The binder, a helical miniprotein of 63 residues, covered a surface on a G domain-containing protein from Flavobacteriales where a helix lies beside strands and loops. Aromatic side chains filled the middle of this patch, with positively charged residues toward one end and asparagines leading into a loop at the other. Every structure here was computed, and the effect of each mutation was deduced from how a predicted complex was rated, not from any measurement.

Target sequence: MKKILIVKGVSDAGKSTIINQVNDWVLANYTNTNTITIEGNGVDRYGYIQVGRFRIGFISEGDTYEHVKLRLDELHLLDCDVIVCASRTRLSSFTAVWEFINLHNTVRLTYLHRFINVFFPANTPQTDLVVKELQTWLTGLEKL

Starting binder sequence: QKIMLIILDDISEINHGIVFILNFMLAHTSSPEEKKLIKSMIKKTEELIVLNDKLYEEVKKQQ

Backbone model:
Amino acid sequence: MKKILIVKGVSDAGKSTIINQVNDWVLANYTNTNTITIEGNGVDRYGYIQVGRFRIGFISEGDTYEHVKLRLDELHLLDCDVIVCASRTRLSSFTAVWEFINLHNTVRLTYLHRFINVFFPANTPQTDLVVKELQTWLTGLEKL
Amino acid sequence: QKIMLIILDDISEINHGIVFILNFMLAHTSSPEEKKLIKSMIKKTEELIVLNDKLYEEVKKQQ
């Protein structure tokens, strides 16, 4: 069973910061990692981390429909076991995420999906709680 | 007003989830009568999504 974890929030909610921190945490807390960065400028990261036999995809920019749609499709074709992405709360990238869920889960449940909501601006104590929640979802996946 | 926008975002997530579940049901039923009802439920839920988006924009204008 694959997984998609969606950090959902308004613009400026700190979605990319949260996802980038989780990306850094995976590199710091797992051994035998290989990173493939497909694109990114340090702030907007797109690519995947290979953790042994598992591939974790990351899309930290979540404001535009086209970026999220294209990158989700590419990470799917790269056979990512887990995708961590960002989404707006409505329209734009939120539409792209739901199109992806419907495409892959209607006939066959390919991805277990989970929305993680961000209600606060970046750099608040609640940002740390969202990072910890994502870390919890990613803990123990290497055992599969 | 910000609380209203948060609530409307929550409703949007719920409605999209309902459409997803109904699409899943539609793909896994062979009954013509069940298909007809499920398709009608999808259409009505999609109409609610449109109305929710419109209400969101009206509430946002008040800020």
């Amino acid at each position: 069973m694959k997984k998609i974890l969606i950090v959902k929030g308004v613009s400026d909610a700190g979605k990319s910061t949260i996802i980038n921190q989780v990306n850094d945490w995976v590199l710091a807390n797992y051994t035998n990692t290989n990173t493939i960065t497909i694109e990114g400028n340090g702030v907007d990261r797109y690519g995947y981390i290979q953790v042994g036999r598992f591939r974790i995809g990351f899309i930290s920019e979540g404001d535009t429909y086209e970026h999220v749609k294209l990158r989700l499709d590419e990470l799917h074709l790269l056979d990512c076991d887990v995708i961590v992405c960002a989404s707006r709360t409505r329209l734009s990238s939120f539409t792209a995420v739901w199109e992806f869920i419907n495409l892959h889960n209607t006939v066959r449940l390919t991805y277990l999906h989970r929305f993680i909501n961000v209600f606060f601006p970046a750099n608040t104590p609640q940002t740390d709680l969202v990072v910890k929640e994502l870390q919890t979802w990613l803990t123990g996946l290497e055992k599969l | 007003q910000k609380i209203m926008l948060i609530i409307l975002d929550d409703i949007s997530e719920i409605n999209h989830g309902i459409v997803f579940i109904l699409n899943f049901m539609l793909a896994h039923t062979s009954s013509p009568e069940e298909k007809k009802l499920i398709k009608s439920m999808i259409k009505k839920t999609e109409e609610l999504i449109v109305l929710n988006d419109k209400l969101y924009e009206e509430v946002k204008k008040q800020q």

The binder's first helix ran along the patch. In the middle, its His16 rested against target Phe94 and Trp98, while its Phe20 sat among target Trp98, Ile101, Asn102, Asn105 and His113. Toward one end, binder Asp9 met target Thr89 and binder Glu13 paired with target Lys8; at the other, binder Phe24, Ala27 and His28 lay along the target loop carrying Thr106 and Val107. From the second helix, Asp53, Tyr56 and Glu57 reached target Arg90. Each mutant was made from, and compared with, the best design so far, called the template.

The first mutant carried methionine in place of Gly17 and glutamine in place of Phe24, and its predicted binding was stronger. Gly17, in the first helix, had only grazed target Trp98, whereas methionine lay against both Trp98 and His113. Gln24 kept the contact with target Thr106, gave up Leu109 and hydrogen-bonded to the backbone of Asn105. Nearby, binder Asn23 gained a hydrogen bond to target Asn102, while binder Ala27 eased away from target Thr106. Filling the space beside an aromatic ring plausibly helped, but neither mutation was tested alone. Both entered the template.

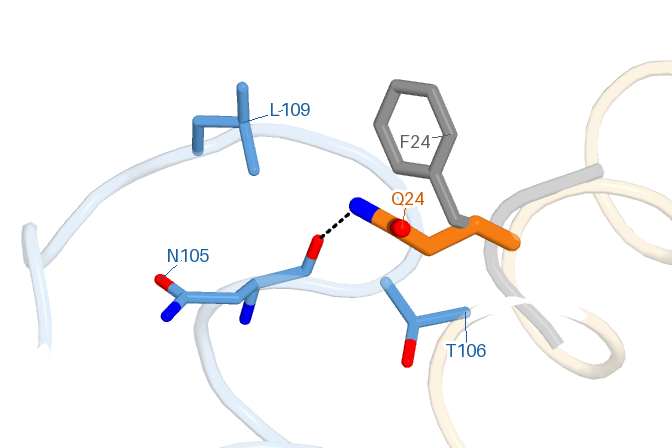
Glutamine (orange) in place of binder Phe24 (gray), with target Asn105, Thr106 and Leu109 in blue. Dashes in these pictures mark polar contacts in a single prediction; the text goes by what most predictions agree on, which may be fewer bonds.

Aspartate in place of Ser12 weakened predicted binding. This first-helix serine had lightly brushed target Thr89, Arg90 and Phe94. Aspartate leaned on Arg90 but formed no salt bridge, so its charge may have been partly shielded from water without compensation. The template kept serine.

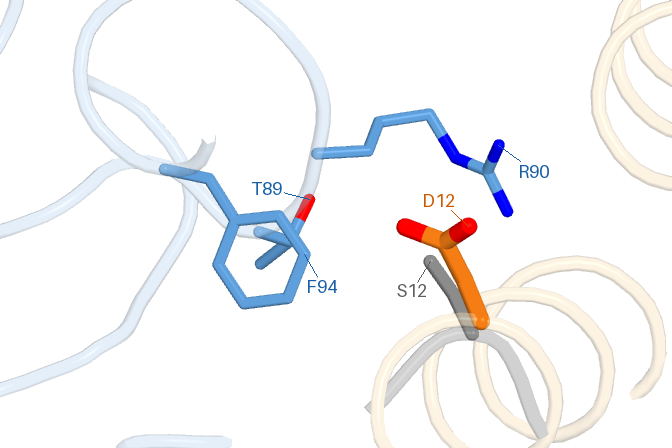
Aspartate in place of binder Ser12, beside target Thr89, Arg90 and Phe94.

With aspartate in place of Met17 and tyrosine in place of Gln24, binding was predicted to be weaker. Asp17 still touched target Trp98 and hydrogen-bonded to His113. Tyr24 lay against target Thr106 and Leu109 but lacked the bond to the Asn105 backbone. Binder Asn23 also lost its bond to target Asn102, although the backbone of binder Leu8 gained one to target Arg90. A charge against tryptophan or the lost polar contacts could have been responsible, and neither mutation was kept.

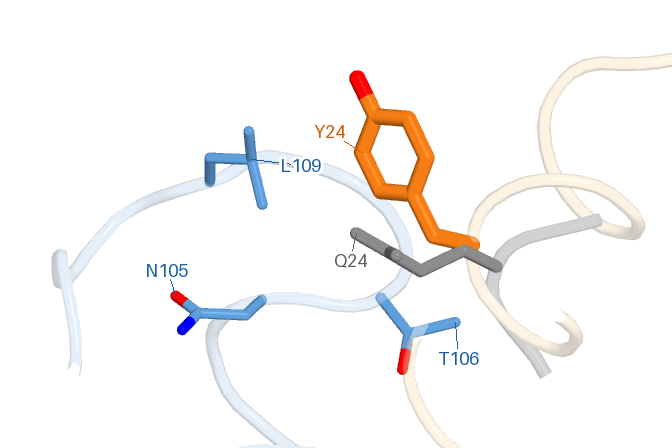
Tyrosine in place of binder Gln24, with target Asn105, Thr106 and Leu109.

Putting aspartate in place of Tyr56 gave weaker predicted binding. From the second helix, the tyrosine had rested against target Arg90; aspartate stayed in contact and even added a salt bridge. An aromatic ring offers arginine a broad face to lie on, which was probably worth more than another charge pair. Tyrosine stayed.

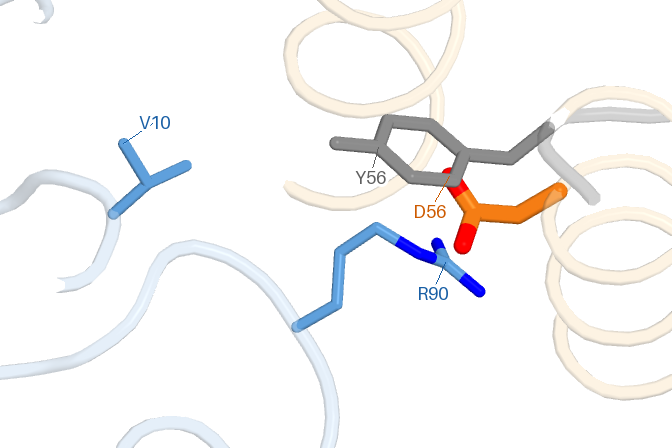
Aspartate in place of binder Tyr56, near target Val10 and Arg90.

A mutant with histidine in place of Glu13 and tryptophan in place of Tyr56 was predicted to bind more weakly. His13 exchanged the salt bridge to target Lys8 for a hydrogen bond and pressed against Lys8, Phe94 and Trp98 as well as Phe115. Trp56 remained on target Arg90, but binder Ile6 lost contact with target Phe119. The added contacts evidently did not offset the costs, which could have come from either mutation, and both were dropped.

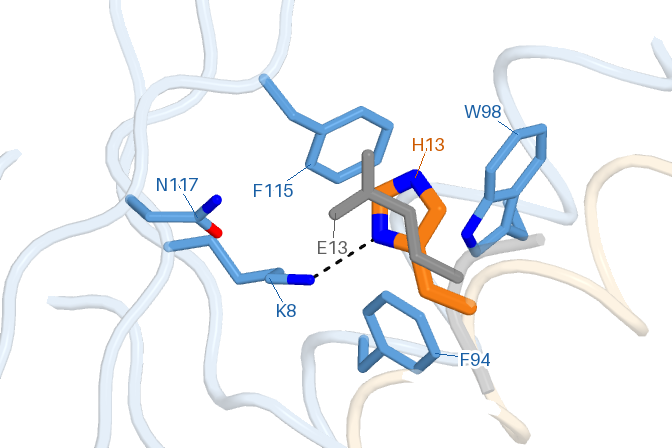
Histidine in place of binder Glu13, among target Lys8, Phe94, Trp98 and Phe115.

Phenylalanine in place of Gln1, together with isoleucine in place of Ala27, reduced predicted binding. At the binder's tip, Gln1 had hydrogen-bonded to the backbone of target Phe120, while phenylalanine found no lasting partner. Ile27 settled against target Val107, which alanine had only skimmed, but binder His28 lost its hold on that valine and binder Asn23 its bond to target Asn102. The branched side chain may have shifted this end of the helix. The template was unchanged.

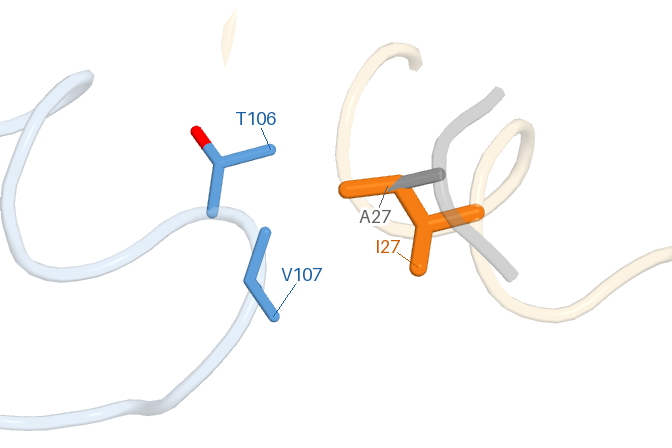
Isoleucine in place of binder Ala27, next to target Thr106 and Val107.

Tryptophan in place of Asp53 and threonine in place of Tyr56 made predicted binding far weaker. The original residues had held target Arg90 through a salt bridge and a ring contact. The mutant could not be placed reliably on the target, so its contacts were unknown, but removing both partners of the arginine was a likely cause. It was set aside.

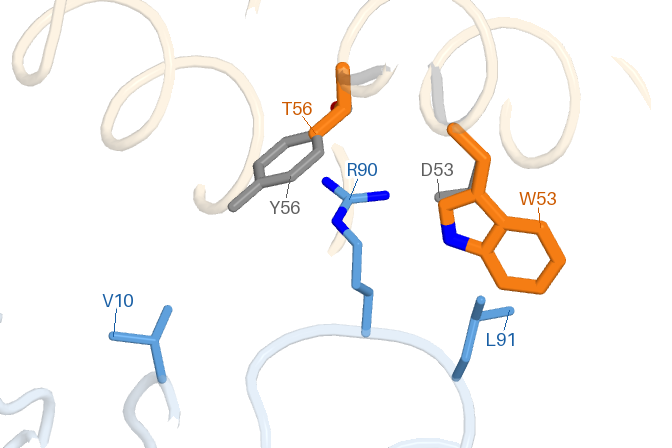
Tryptophan in place of binder Asp53 and threonine in place of Tyr56, laid onto the template's pose near target Val10, Arg90 and Leu91.

With lysine in place of Tyr56, predicted binding fell sharply. No trustworthy arrangement of the complex emerged. Lysine would both remove the ring that lay against target Arg90 and bring a like charge near it, which may explain why it fared worse than aspartate had. Tyr56 was again retained.

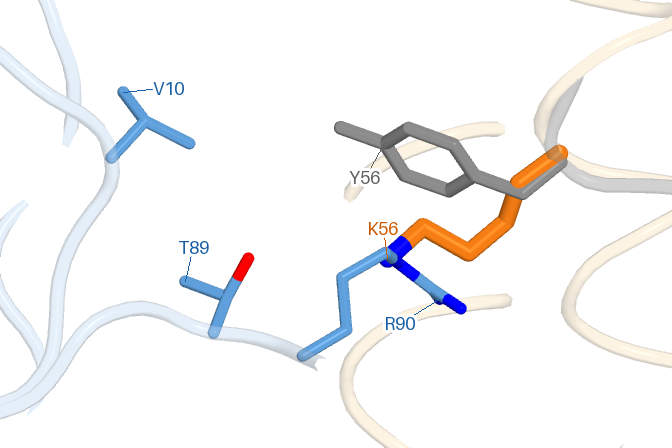
Lysine in place of binder Tyr56, superimposed on the template's pose with target Val10, Thr89 and Arg90.

Isoleucine in place of Leu8 and lysine in place of Glu13 produced much weaker predicted binding. Leu8 had only brushed target Arg90, whereas Glu13 had paired with target Lys8 and touched Phe115. The mutant's position was too uncertain to read contacts from. Repulsion between the lysines was plausible, though isoleucine, which suits helices less well than leucine, may have contributed. Neither went forward.

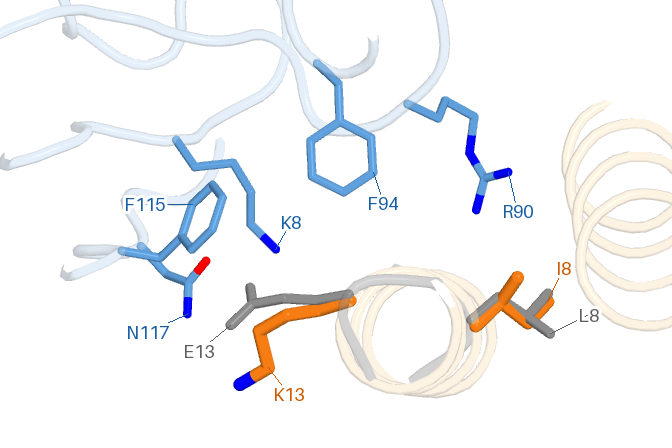
Lysine in place of binder Glu13 and isoleucine in place of Leu8, overlaid on the template's pose beside target Lys8, Arg90, Phe94 and Phe115.

The mutant with glutamate in place of Asp9 and serine in place of Asn23 was expected to bind far more weakly. Asp9 had made a hydrogen bond to target Thr89 and a salt bridge to Arg90; glutamate, despite the same charge, merely rested on Thr89. Ser23 lost the bond to target Asn102 and scarcely reached Thr106. Polar contacts depend on reach, and one side chain was perhaps too long and the other too short. Both were discarded.

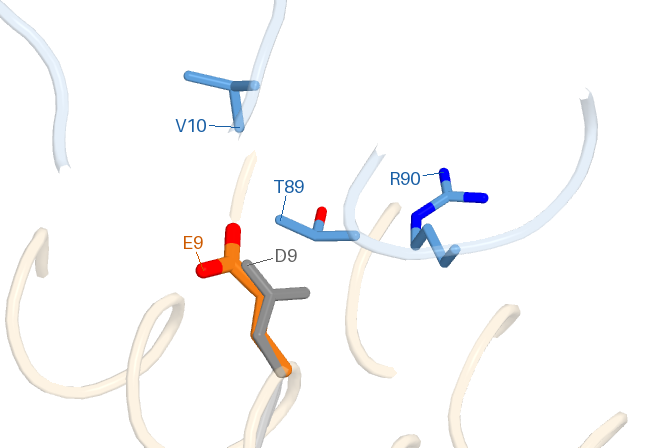
Glutamate in place of binder Asp9, with target Val10, Thr89 and Arg90.

Glycine in place of Ala27 lowered predicted binding. Alanine's light contact with target Thr106 and Val107 disappeared, as did the links from binder Asn23 to target Asn102 and from binder His28 to target Val107. Glycine may have loosened the helix end. Because the same links had vanished in the isoleucine mutant, a small, helix-favoring residue seemed to suit this position, and alanine remained.

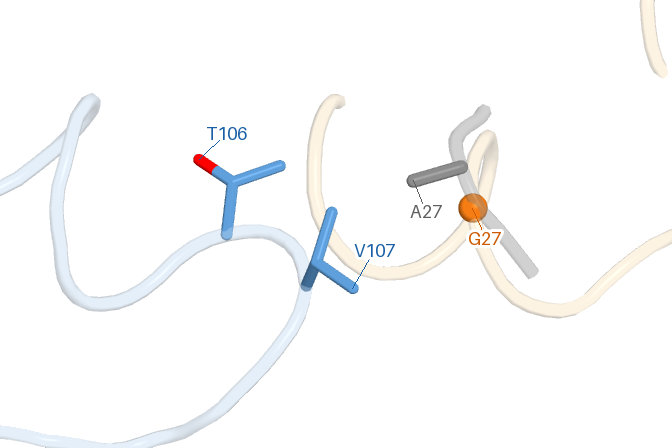
Glycine in place of binder Ala27, opposite target Thr106 and Val107.

Methionine in place of Ser12 strengthened predicted binding. Where serine had hardly reached the target, methionine lay against Arg90 and Phe94, and the backbone of binder Leu8 gained a hydrogen bond to that arginine. A flexible, uncharged chain can fit against both an aromatic ring and the stem of an arginine, which probably explains the contrast with aspartate. This mutant became the template.

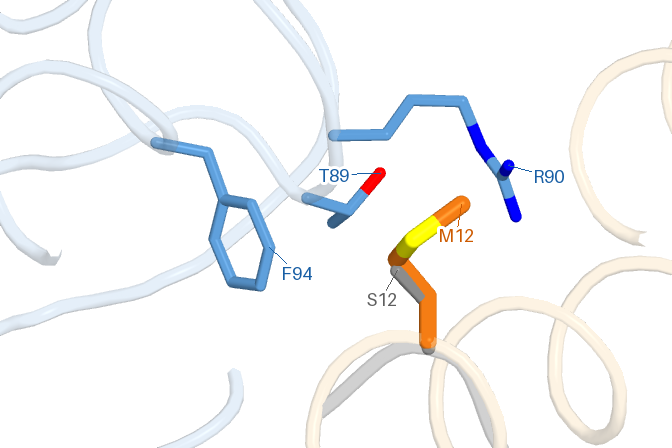
Methionine in place of binder Ser12, beside target Thr89, Arg90 and Phe94.

Alanine in place of Gln1 and lysine in place of Leu8 left predicted binding far weaker. In this template Gln1 had no persistent contact, while Leu8 bonded to target Arg90 through its backbone. The mutant had no dependable placement. A positive charge near Arg90 was the likelier culprit, as at position 56, but it was not tested alone. Both mutations were rejected.

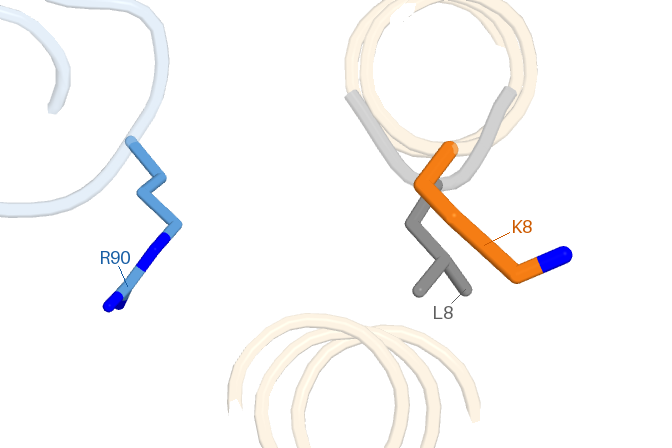
Lysine in place of binder Leu8, near target Arg90.

With serine in place of Thr29 and glutamate in place of Leu51, predicted binding was stronger. Position 29 lay in a binder loop and position 51 in the second helix, and neither held a steady contact with the target before or after. The contacts did not explain the gain. Both mutations joined the template.

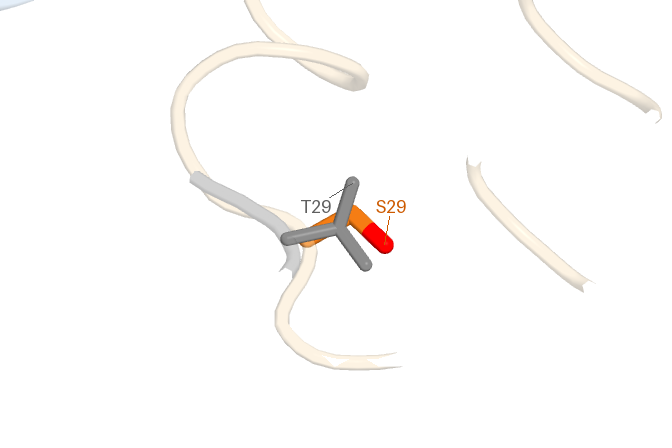
Serine in place of binder Thr29, with no target residue close enough to be drawn.

Tyrosine in place of His28 caused a large drop in predicted binding. At the end of the first helix, histidine had both hydrogen-bonded to the backbone of target Val107 and nestled against that residue. Tyrosine preserved the bond but lost the close fit, suggesting that its longer side chain could not manage both. Histidine was kept.

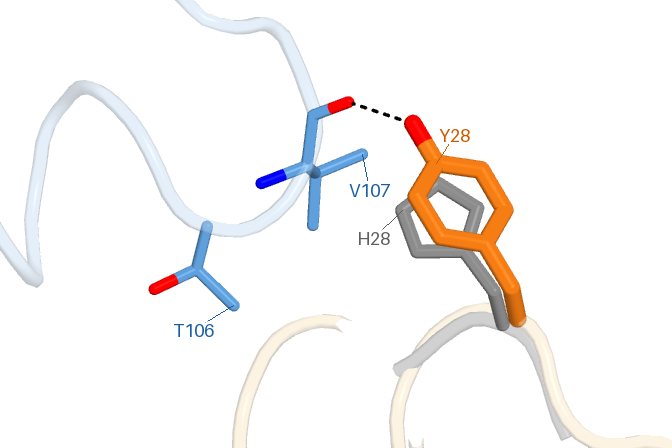
Tyrosine in place of binder His28, with target Thr106 and Val107.

Alanine in place of Glu13 and methionine in place of Gln24 left predicted binding about the same. Ala13 gave up the salt bridge to target Lys8 and the contact with Phe115. Met24 stayed on target Thr106 without bonding to Asn105, and binder Met12 slipped off target Phe94. Either these contacts mattered little or the helix-favoring replacements made up for them. The template stood.

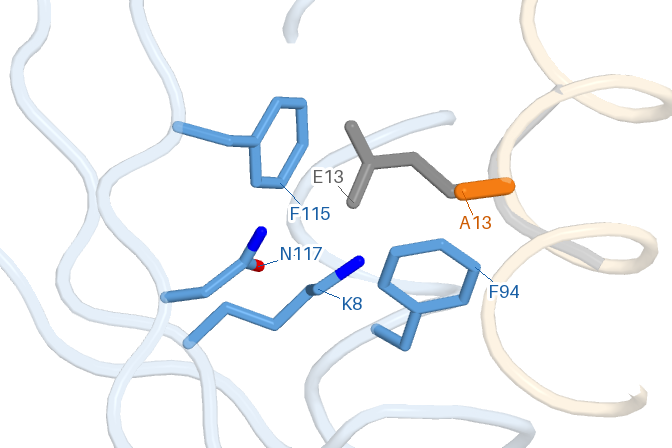
Alanine in place of binder Glu13, near target Lys8, Phe94, Phe115 and Asn117.

Aspartate in place of Asn23 led to weaker predicted binding. The hydrogen bond to target Asn102 gave way to faint contact with Asn102 and Thr106. Aspartate resembles asparagine in shape but lacks its hydrogen-bond donor, so the amide was probably what this site needed. Asparagine was retained.

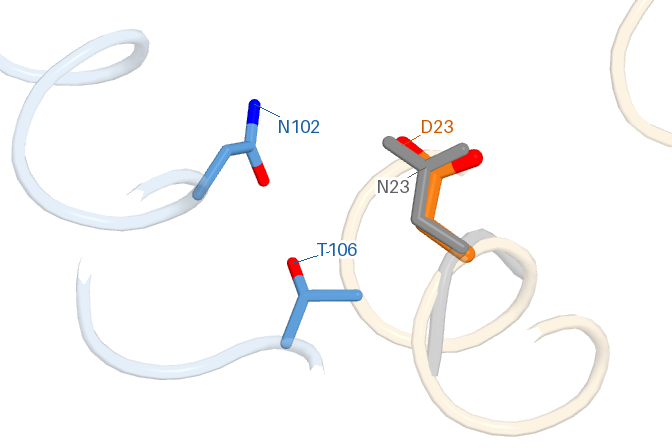
Aspartate in place of binder Asn23, beside target Asn102 and Thr106.

The best design carried methionine in place of both Ser12 and Gly17, glutamine in place of Phe24, serine in place of Thr29 and glutamate in place of Leu51. Its predicted binding was far stronger than that of the starting binder, and its interface was modelled with confidence.

Final binder sequence: QKIMLIILDDIMEINHMIVFILNQMLAHSSSPEEKKLIKSMIKKTEELIVENDKLYEEVKKQQ

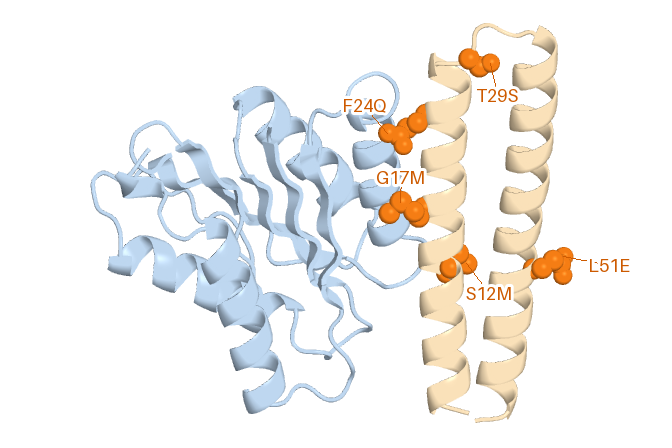
The whole final complex, with the target in pale blue, the binder in pale orange and the side chains that differ from the start as orange spheres.

Against this target, the predictions favored a helix that covered the aromatic middle with sizeable uncharged side chains: binder Met12, His16, Met17 and Phe20 over target Phe94, Trp98 and His113. Around target Arg90 they favored short acidic residues at binder positions 9 and 53 and tyrosine at 56, accompanied by hydrogen bonds from binder Asn52 and the Leu8 backbone. At the other end they preferred binder Asn23 facing target Asn102, a small alanine at 27 and binder His28 fitted against target Val107. Binder positions 13 and 24 allowed some freedom, accepting alanine and methionine together.

The predictions argued against positive charges near target Arg90 or Lys8, aspartate at binder positions 12, 23 and 56 and perhaps 17, glycine at 27, and added bulk at 28 and possibly 27. They did not reliably reward an extra salt bridge or contact when it came at the expense of an existing close fit or hydrogen bond.